Biochemist: The target is a periplasmic mercury ion-binding protein from Alphaproteobacteria: MAAPQQARIEVSELFCPSCPLIAAQAVKSIDSVEIIEGDYDQDAETIVFLVSFDDAVTNAEEIADAPFEYGYPGRVLEMLTGS

The starting design is an 82-residue minibinder: SSEEELFEEAVEILQELVDRGDFEALQYLLRILQAEAPEEMKNKIRQLISAVYAAMKAGEEEYEEVVEAIKEMIEEVFAEQS

Predicted starting complex, target first:
Amino acid sequence: MAAPQQARIEVSELFCPSCPLIAAQAVKSIDSVEIIEGDYDQDAETIVFLVSFDDAVTNAEEIADAPFEYGYPGRVLEMLTGS
Amino acid sequence: SSEEELFEEAVEILQELVDRGDFEALQYLLRILQAEAPEEMKNKIRQLISAVYAAMKAGEEEYEEVVEAIKEMIEEVFAEQS
């Protein structure tokens, strides 16, 4: 089993307390992606997902792009060295 | 003021459609409202439309949480814009 890649993905414009739930669905819609944890900042209207993924299937930019179609701007904050 | 009355009436209709599970009608009405909404509201309505799609695809474990999120979002988008 190859070690999964990890990245921190920031998703923004979460205007409501339940928006993190919907934003998570967008991220999980990408094959191989699993959400390890989320750091929701209600005042900033952002959540930072720590995700794992198979770099043979997807990449961090694709994961960050998925929320845009749901109405949530996303971007890659950092790539984590494989662990 | 007539915009405020329209949005208040829309909230009641949207919530009734959610309670009935009539997600096709809900999507249709949301797209009409999106077309007439100010630009800053359009993205919030897009997020709401996305939540409705999630409810339509949700398994039994996720459905109630997504439906509750939709109901909160309807209030946040339409009731708090007045």

How does it sit?

Structural biologist: It binds through helices 3 and 4. On helix 3, Gln47 hydrogen-bonds to target Glu13, Gly71 and Tyr72, while Ala51 meets target Ile22. On helix 4, Met73, Glu76 and Val77 gather around target Phe15, and Glu72 hydrogen-bonds to target Ser18. All structures and outcomes here are computed, not measured.

Biochemist: Would p.Asn43Ile/p.Lys44Arg/p.Ser50Asn/p.Glu76Asp strengthen the binder's grip?

Structural biologist: No, the predicted grip weakens. The variant cannot be placed reliably, so the cause is uncertain, though isoleucine cannot reproduce Asn43's side-chain hydrogen bonding to target Glu13 and Gly71.

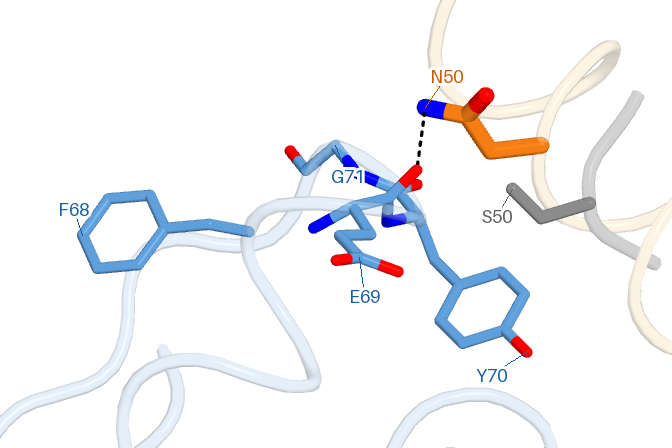
Binder p.Ser50Asn near target Tyr70 and Gly71, with the old side chain gray, the new orange and target residues blue. Here and below, any dashes link polar atoms that lie close in one sampled model; only those that persist from model to model count as bonds in the text.

Biochemist: Tighter or looser after p.Lys44Asp/p.Ala51Gly?

Structural biologist: Predicted looser, with no dependable placement. Lys44 lay against target Phe15 and Ala51 against target Ile22; shortening both may remove useful nonpolar surface.

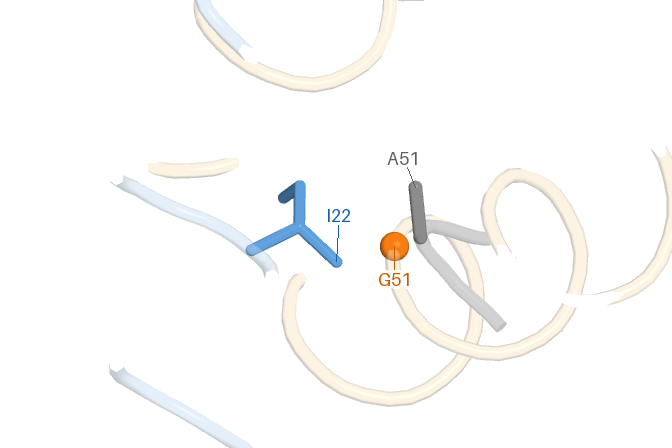
Binder p.Ala51Gly near target Ile22, overlaid on the earlier design's pose.

Biochemist: Is p.Gln47Lys/p.Ala54Met a stronger binder than the starting design?

Structural biologist: Yes, predicted far stronger, and it becomes the incumbent. Lys47 keeps glutamine's contacts with target Phe15, Gly71 and Tyr72 and adds a salt bridge to target Glu13. Met54 reaches target Ile22, Gln25 and Tyr70, where alanine made no lasting contact. Charge pairing and nonpolar burial may both help, despite some lost hydrogen bonds.

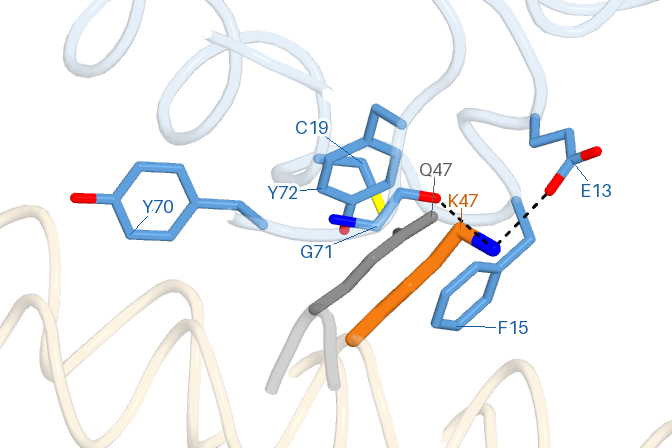
Binder p.Gln47Lys among target Glu13, Phe15, Gly71 and Tyr72.

Biochemist: I need something at least as good as the incumbent. Does p.Glu65Gln/p.Ala69Ser clear that bar?

Structural biologist: No, it is predicted to fall short. Gln65 trades contact with target Leu21 for a hydrogen bond to target Gln25. Ser69 stays against target Ile22 and gains a backbone hydrogen bond with target Ser18. Perhaps these bonds don't repay the lost packing.

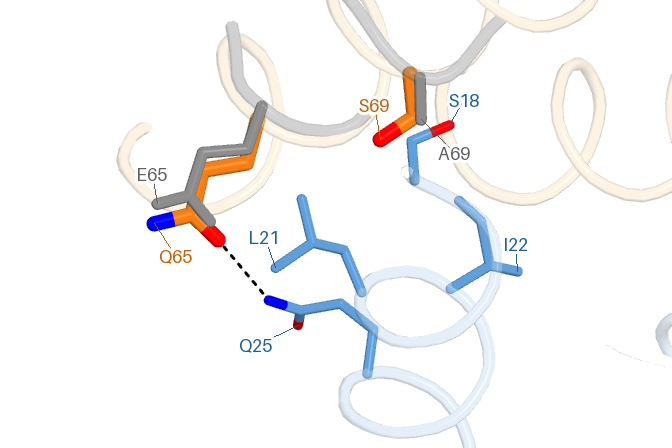
Binder p.Glu65Gln/p.Ala69Ser beside target Ser18, Leu21, Ile22 and Gln25.

Biochemist: Assume p.Arg46Phe/p.Lys57Arg/p.Val66Leu/p.Val77Thr were introduced. Is binding predicted to drop?

Structural biologist: No, it is predicted to stay level, and the incumbent remains. Phe46 settles against target Gly71, which arginine only grazed, but Thr77 loosens valine's contact with target Phe15. Arg57 and Leu66 contribute little contact. Gains and losses may cancel.

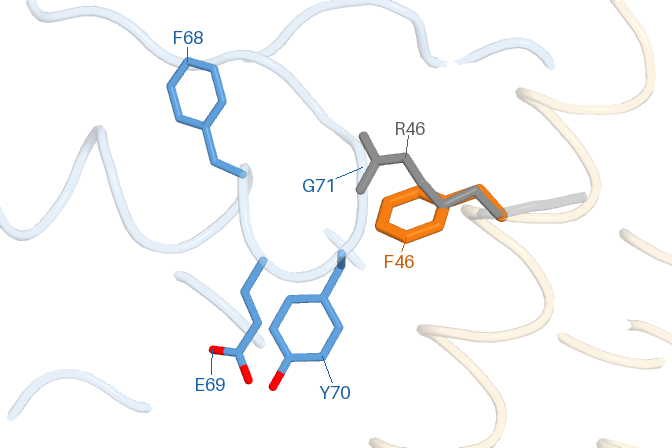
Binder p.Arg46Phe beside target Phe68 and Gly71.

Biochemist: Is the binder worse after p.Lys44Phe/p.Lys47Phe/p.Val66Met/p.Met73Gln?

Structural biologist: Yes, predicted far worse, with no trustworthy arrangement. Phe47 cannot form lysine's salt bridge to target Glu13, and two neighbours of target Phe15, binder Lys44 and Met73, change simultaneously.

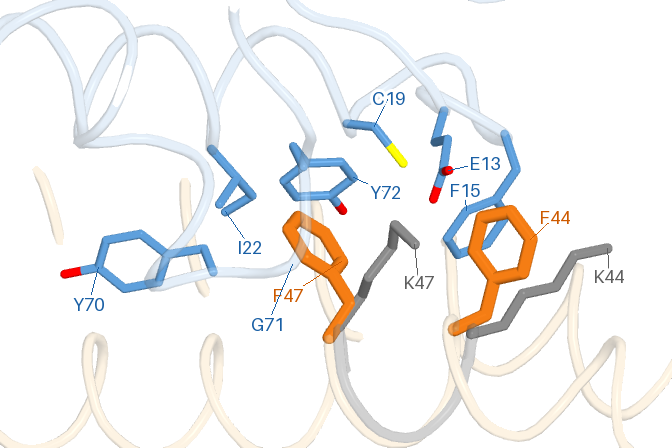
Binder p.Lys44Phe/p.Lys47Phe near target Glu13 and Phe15, overlaid on the earlier design's pose.

Biochemist: Would p.Lys44Arg/p.Arg46Phe/p.Tyr53Ser/p.Val66Leu strengthen the grip?

Structural biologist: Yes, predicted binding strengthens, and this becomes the incumbent. Arg44 keeps lysine's contact with target Phe15, though Met73 and Glu76 lose theirs. Phe46 covers target Gly71, whose missing side chain leaves room for a ring. Position 53 stays out of contact and Leu66 remains marginal. Since Phe46 and Leu66 also appeared in the level variant, I can't credit them alone.

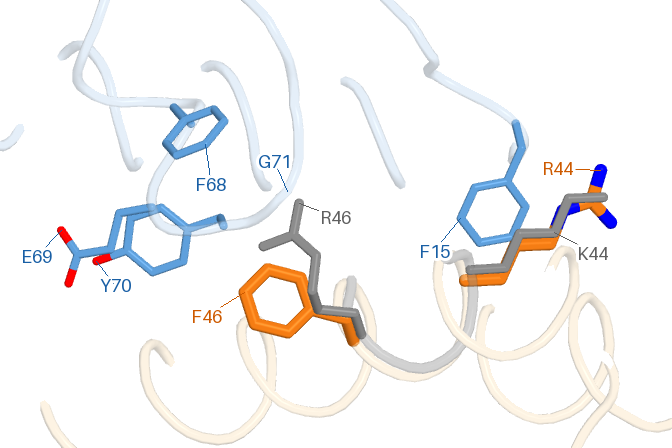
Binder p.Lys44Arg/p.Arg46Phe near target Phe15 and Gly71.

Biochemist: Tighter or looser with p.Phe46Leu/p.Glu62Ile/p.Ala69Gln/p.Glu76Asp?

Structural biologist: Much looser, by prediction. Leu46 lets go of target Gly71, Asp76 keeps target Cys16 but loses Pro17, and position 62 still just brushes target Gln25. Gln69 adds contacts with target Ser18 and Leu21, but may crowd a space that alanine fitted.

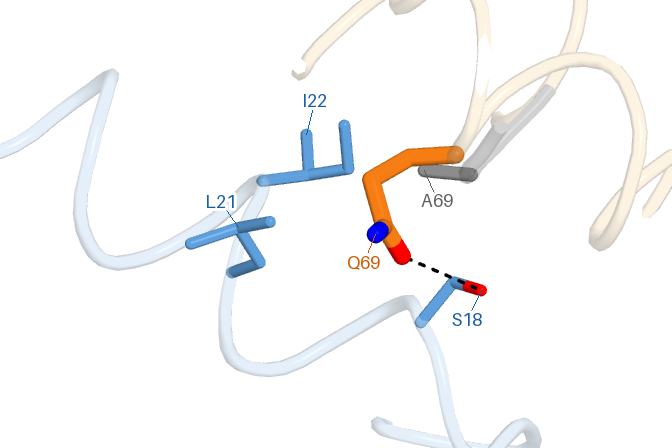
Binder p.Ala69Gln beside target Ser18, Leu21 and Ile22.

Biochemist: Is p.Val18Ala/p.Ser50Gly/p.Met56Lys/p.Glu76Ser stronger than the incumbent?

Structural biologist: Yes, predicted stronger, so it takes over. The contacts don't explain why: Gly50 retreats from target Tyr70, Ser76 retreats from target Cys16 and Pro17, and binder positions 18 and 56 make no lasting contact before or after.

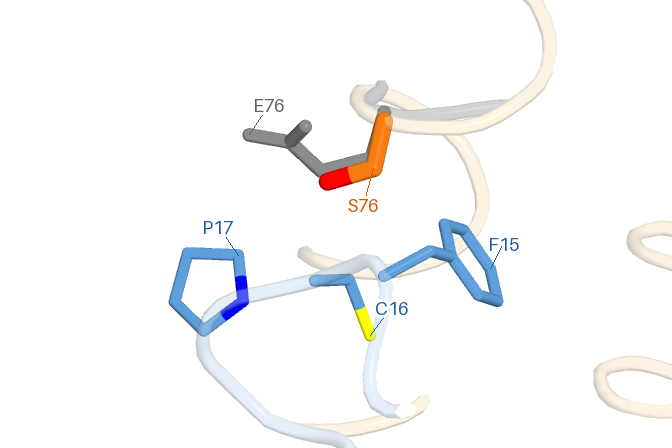
Binder p.Glu76Ser near target Phe15, Cys16 and Pro17.

Biochemist: Does p.Glu62Ala/p.Leu66Phe/p.Glu72Ile/p.Val77Ile at least match the incumbent?

Structural biologist: No, its predicted binding falls far short. Phe66 gains contact with target Leu21, Ile22 and Gln25, but Ile72 forfeits the hydrogen bond to target Ser18, Ile77 leaves target Phe15, and Ala62 loses a faint contact. The incumbent's salt bridge from Lys57 to target Glu69 also disappears.

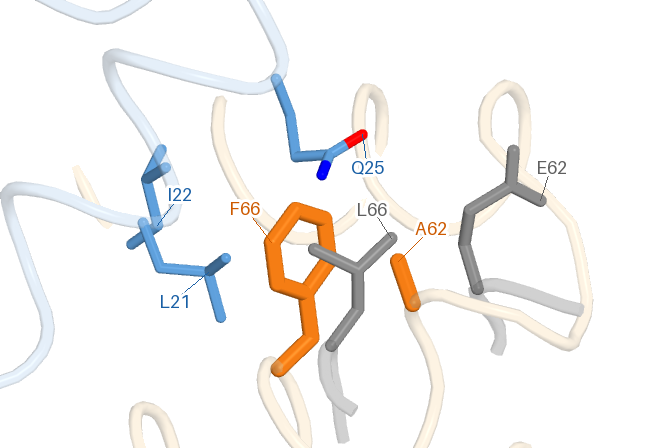
Binder p.Glu62Ala/p.Leu66Phe beside target Leu21, Ile22 and Gln25.

Biochemist: With p.Ala51Leu/p.Ala69Lys, is binding predicted to drop?

Structural biologist: Yes, predicted to drop sharply. Leu51 still meets target Ile22, and Lys69 presses against target Ser18 and Leu21. However, Met54 loses target Ala26 and Glu65 loses target Leu21, suggesting that the added bulk props the surfaces apart.

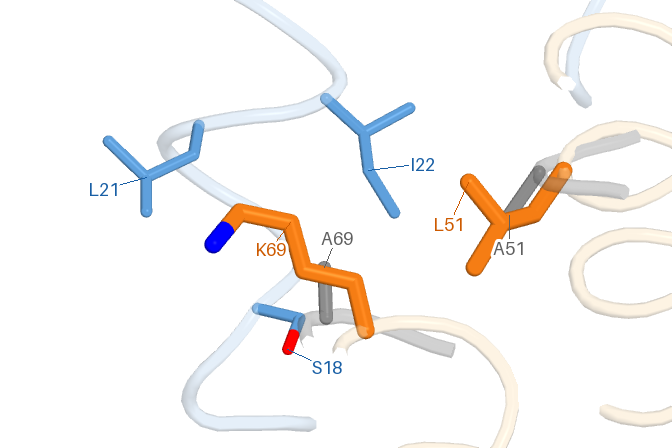
Binder p.Ala51Leu/p.Ala69Lys around target Ser18, Leu21 and Ile22.

Biochemist: Does p.Asn43Gln/p.Lys47Ser/p.Glu72Lys/p.Ser76Asn bind worse than the incumbent?

Structural biologist: Yes, far worse in the prediction. Ser47 hydrogen-bonds to the backbone of target Tyr70, but the salt bridge to target Glu13 is gone, as is Lys57's to target Glu69. Lys72 loses the hydrogen bond to target Ser18, and Gln43 makes no lasting contact. New packing by Asn76 and Phe46 apparently cannot compensate.

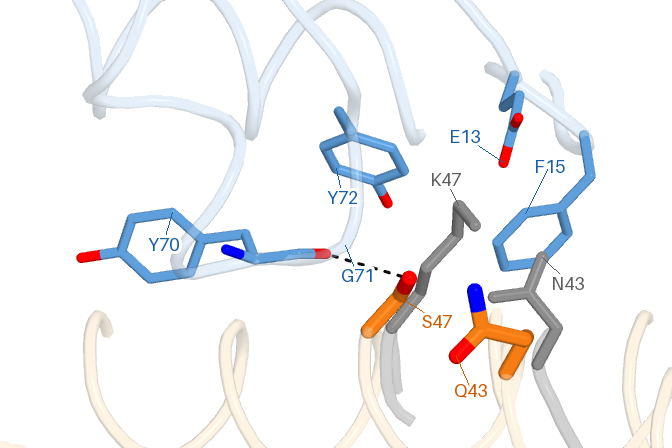
Binder p.Asn43Gln/p.Lys47Ser near target Glu13, Phe15 and Tyr70.

Biochemist: Would p.Arg44Trp/p.Lys47Met/p.Met54Ile/p.Ser76Met strengthen the grip?

Structural biologist: No, the predicted grip weakens greatly, and the docking is uncertain. Met47 has roughly lysine's reach but no charge for target Glu13, and branched Ile54 may not span target Ile22 to Tyr70 as methionine does. Neither is tested alone.

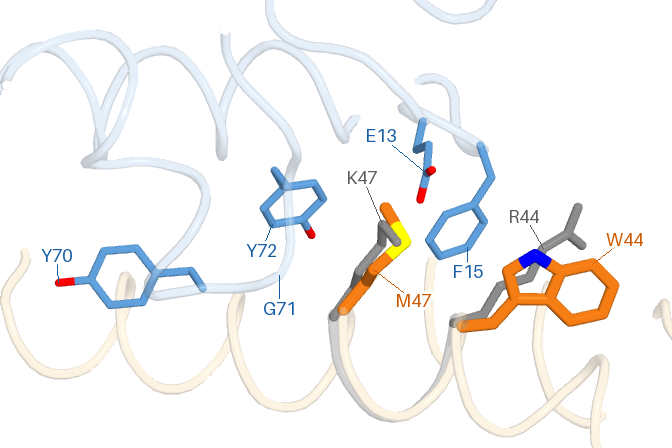
Binder p.Arg44Trp/p.Lys47Met near target Glu13 and Phe15.

Biochemist: Tighter or looser after p.Phe46Tyr/p.Ala51Ile/p.Lys57Gln/p.Glu72Arg?

Structural biologist: Predicted much looser. Tyr46 keeps target Gly71, and Ile51 adds target Tyr72, though Met54 again loses target Ala26. Gln57 gives up the salt bridge to target Glu69 and Arg72 the hydrogen bond to target Ser18, both plausible costs.

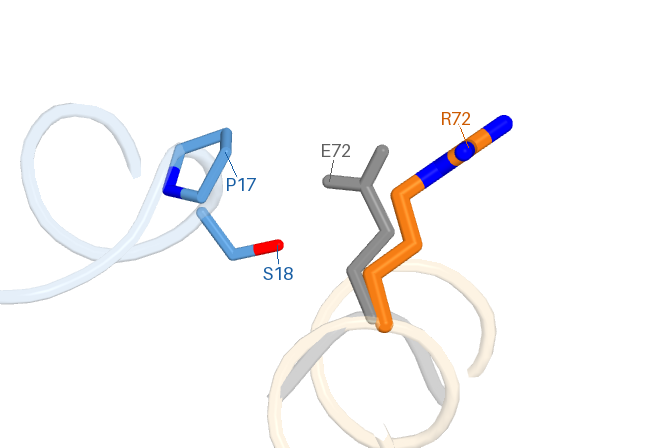
Binder p.Glu72Arg beside target Pro17 and Ser18.

Biochemist: Is p.Lys47Tyr/p.Ala69Tyr stronger than the incumbent?

Structural biologist: No, predicted far weaker, without a credible placement. Tyr47 lacks the charge that paired with target Glu13, and Tyr69 may be too large where alanine skimmed target Ser18, Leu21 and Ile22.

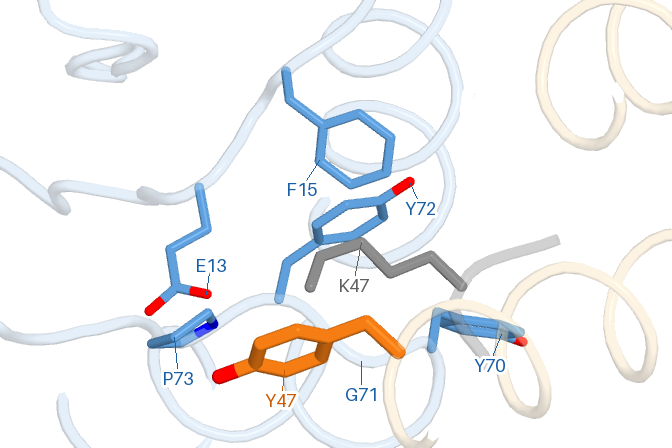
Binder p.Lys47Tyr near target Glu13, Phe15 and Tyr72.

Biochemist: Does p.Met54Gly/p.Leu66Tyr/p.Glu72Ile/p.Ser76Pro equal or beat the incumbent?

Structural biologist: No, it is predicted to fall far short. Gly54 abandons methionine's packing with target Ile22, Gln25 and Ala26, which Tyr66 only partly replaces. Ile72 touches target Ser18 without hydrogen bonding, and Pro76 meets target Cys16 but may distort its own helix. Binder Ala51 and Glu65 also lose their contacts.

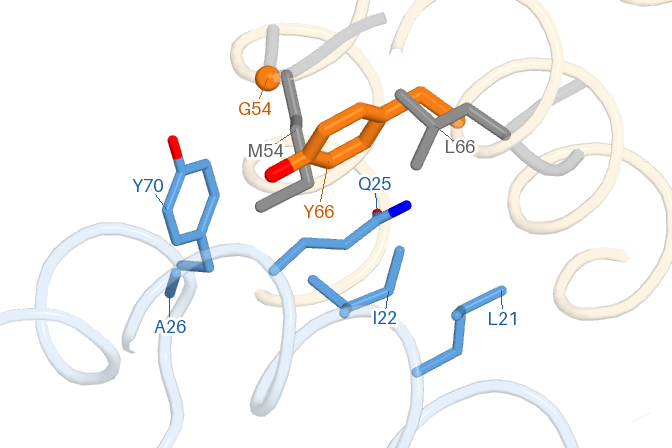
Binder p.Met54Gly/p.Leu66Tyr near target Ile22, Gln25, Ala26 and Tyr70.

Biochemist: Which design is best overall?

Structural biologist: The one reached with p.Val18Ala/p.Ser50Gly/p.Met56Lys/p.Glu76Ser, which also carries p.Gln47Lys/p.Ala54Met and p.Lys44Arg/p.Arg46Phe/p.Tyr53Ser/p.Val66Leu. It has a confidently modelled interface and is predicted to bind far better than the start: SSEEELFEEAVEILQELADRGDFEALQYLLRILQAEAPEEMKNRIFKLIGAVSMAKKAGEEEYEELVEAIKEMIESVFAEQS

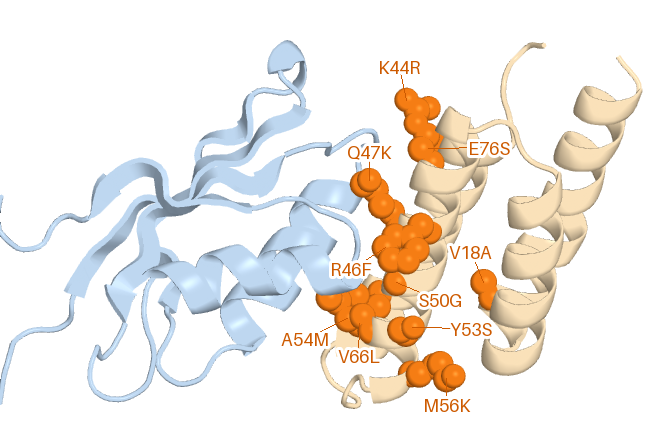
The final complex, with the target pale blue, the binder pale orange and side chains that differ from the start as orange spheres.

Biochemist: So what does this target want?

Structural biologist: The predictions favor a long, positive side chain at binder position 47, with lysine pairing with target Glu13 while lying against target Phe15, Gly71 and Tyr72. They favor flexible, nonpolar Met54 across target Ile22, Gln25, Ala26 and Tyr70. Around these, Arg44, Met73 and Val77 enclose target Phe15, Phe46 covers target Gly71, and Glu65 rests against target Leu21. Lys57 supplies a positive charge for target Glu69, and Glu72 a hydrogen-bond acceptor for target Ser18.

They disfavor uncharged replacements for Lys47, shortening Met54, giving Glu72 a nonpolar or positive side chain, and enlarging Ala51 or Ala69, even when that adds contacts. Because the replacements always come in groups, each of these preferences is an inference.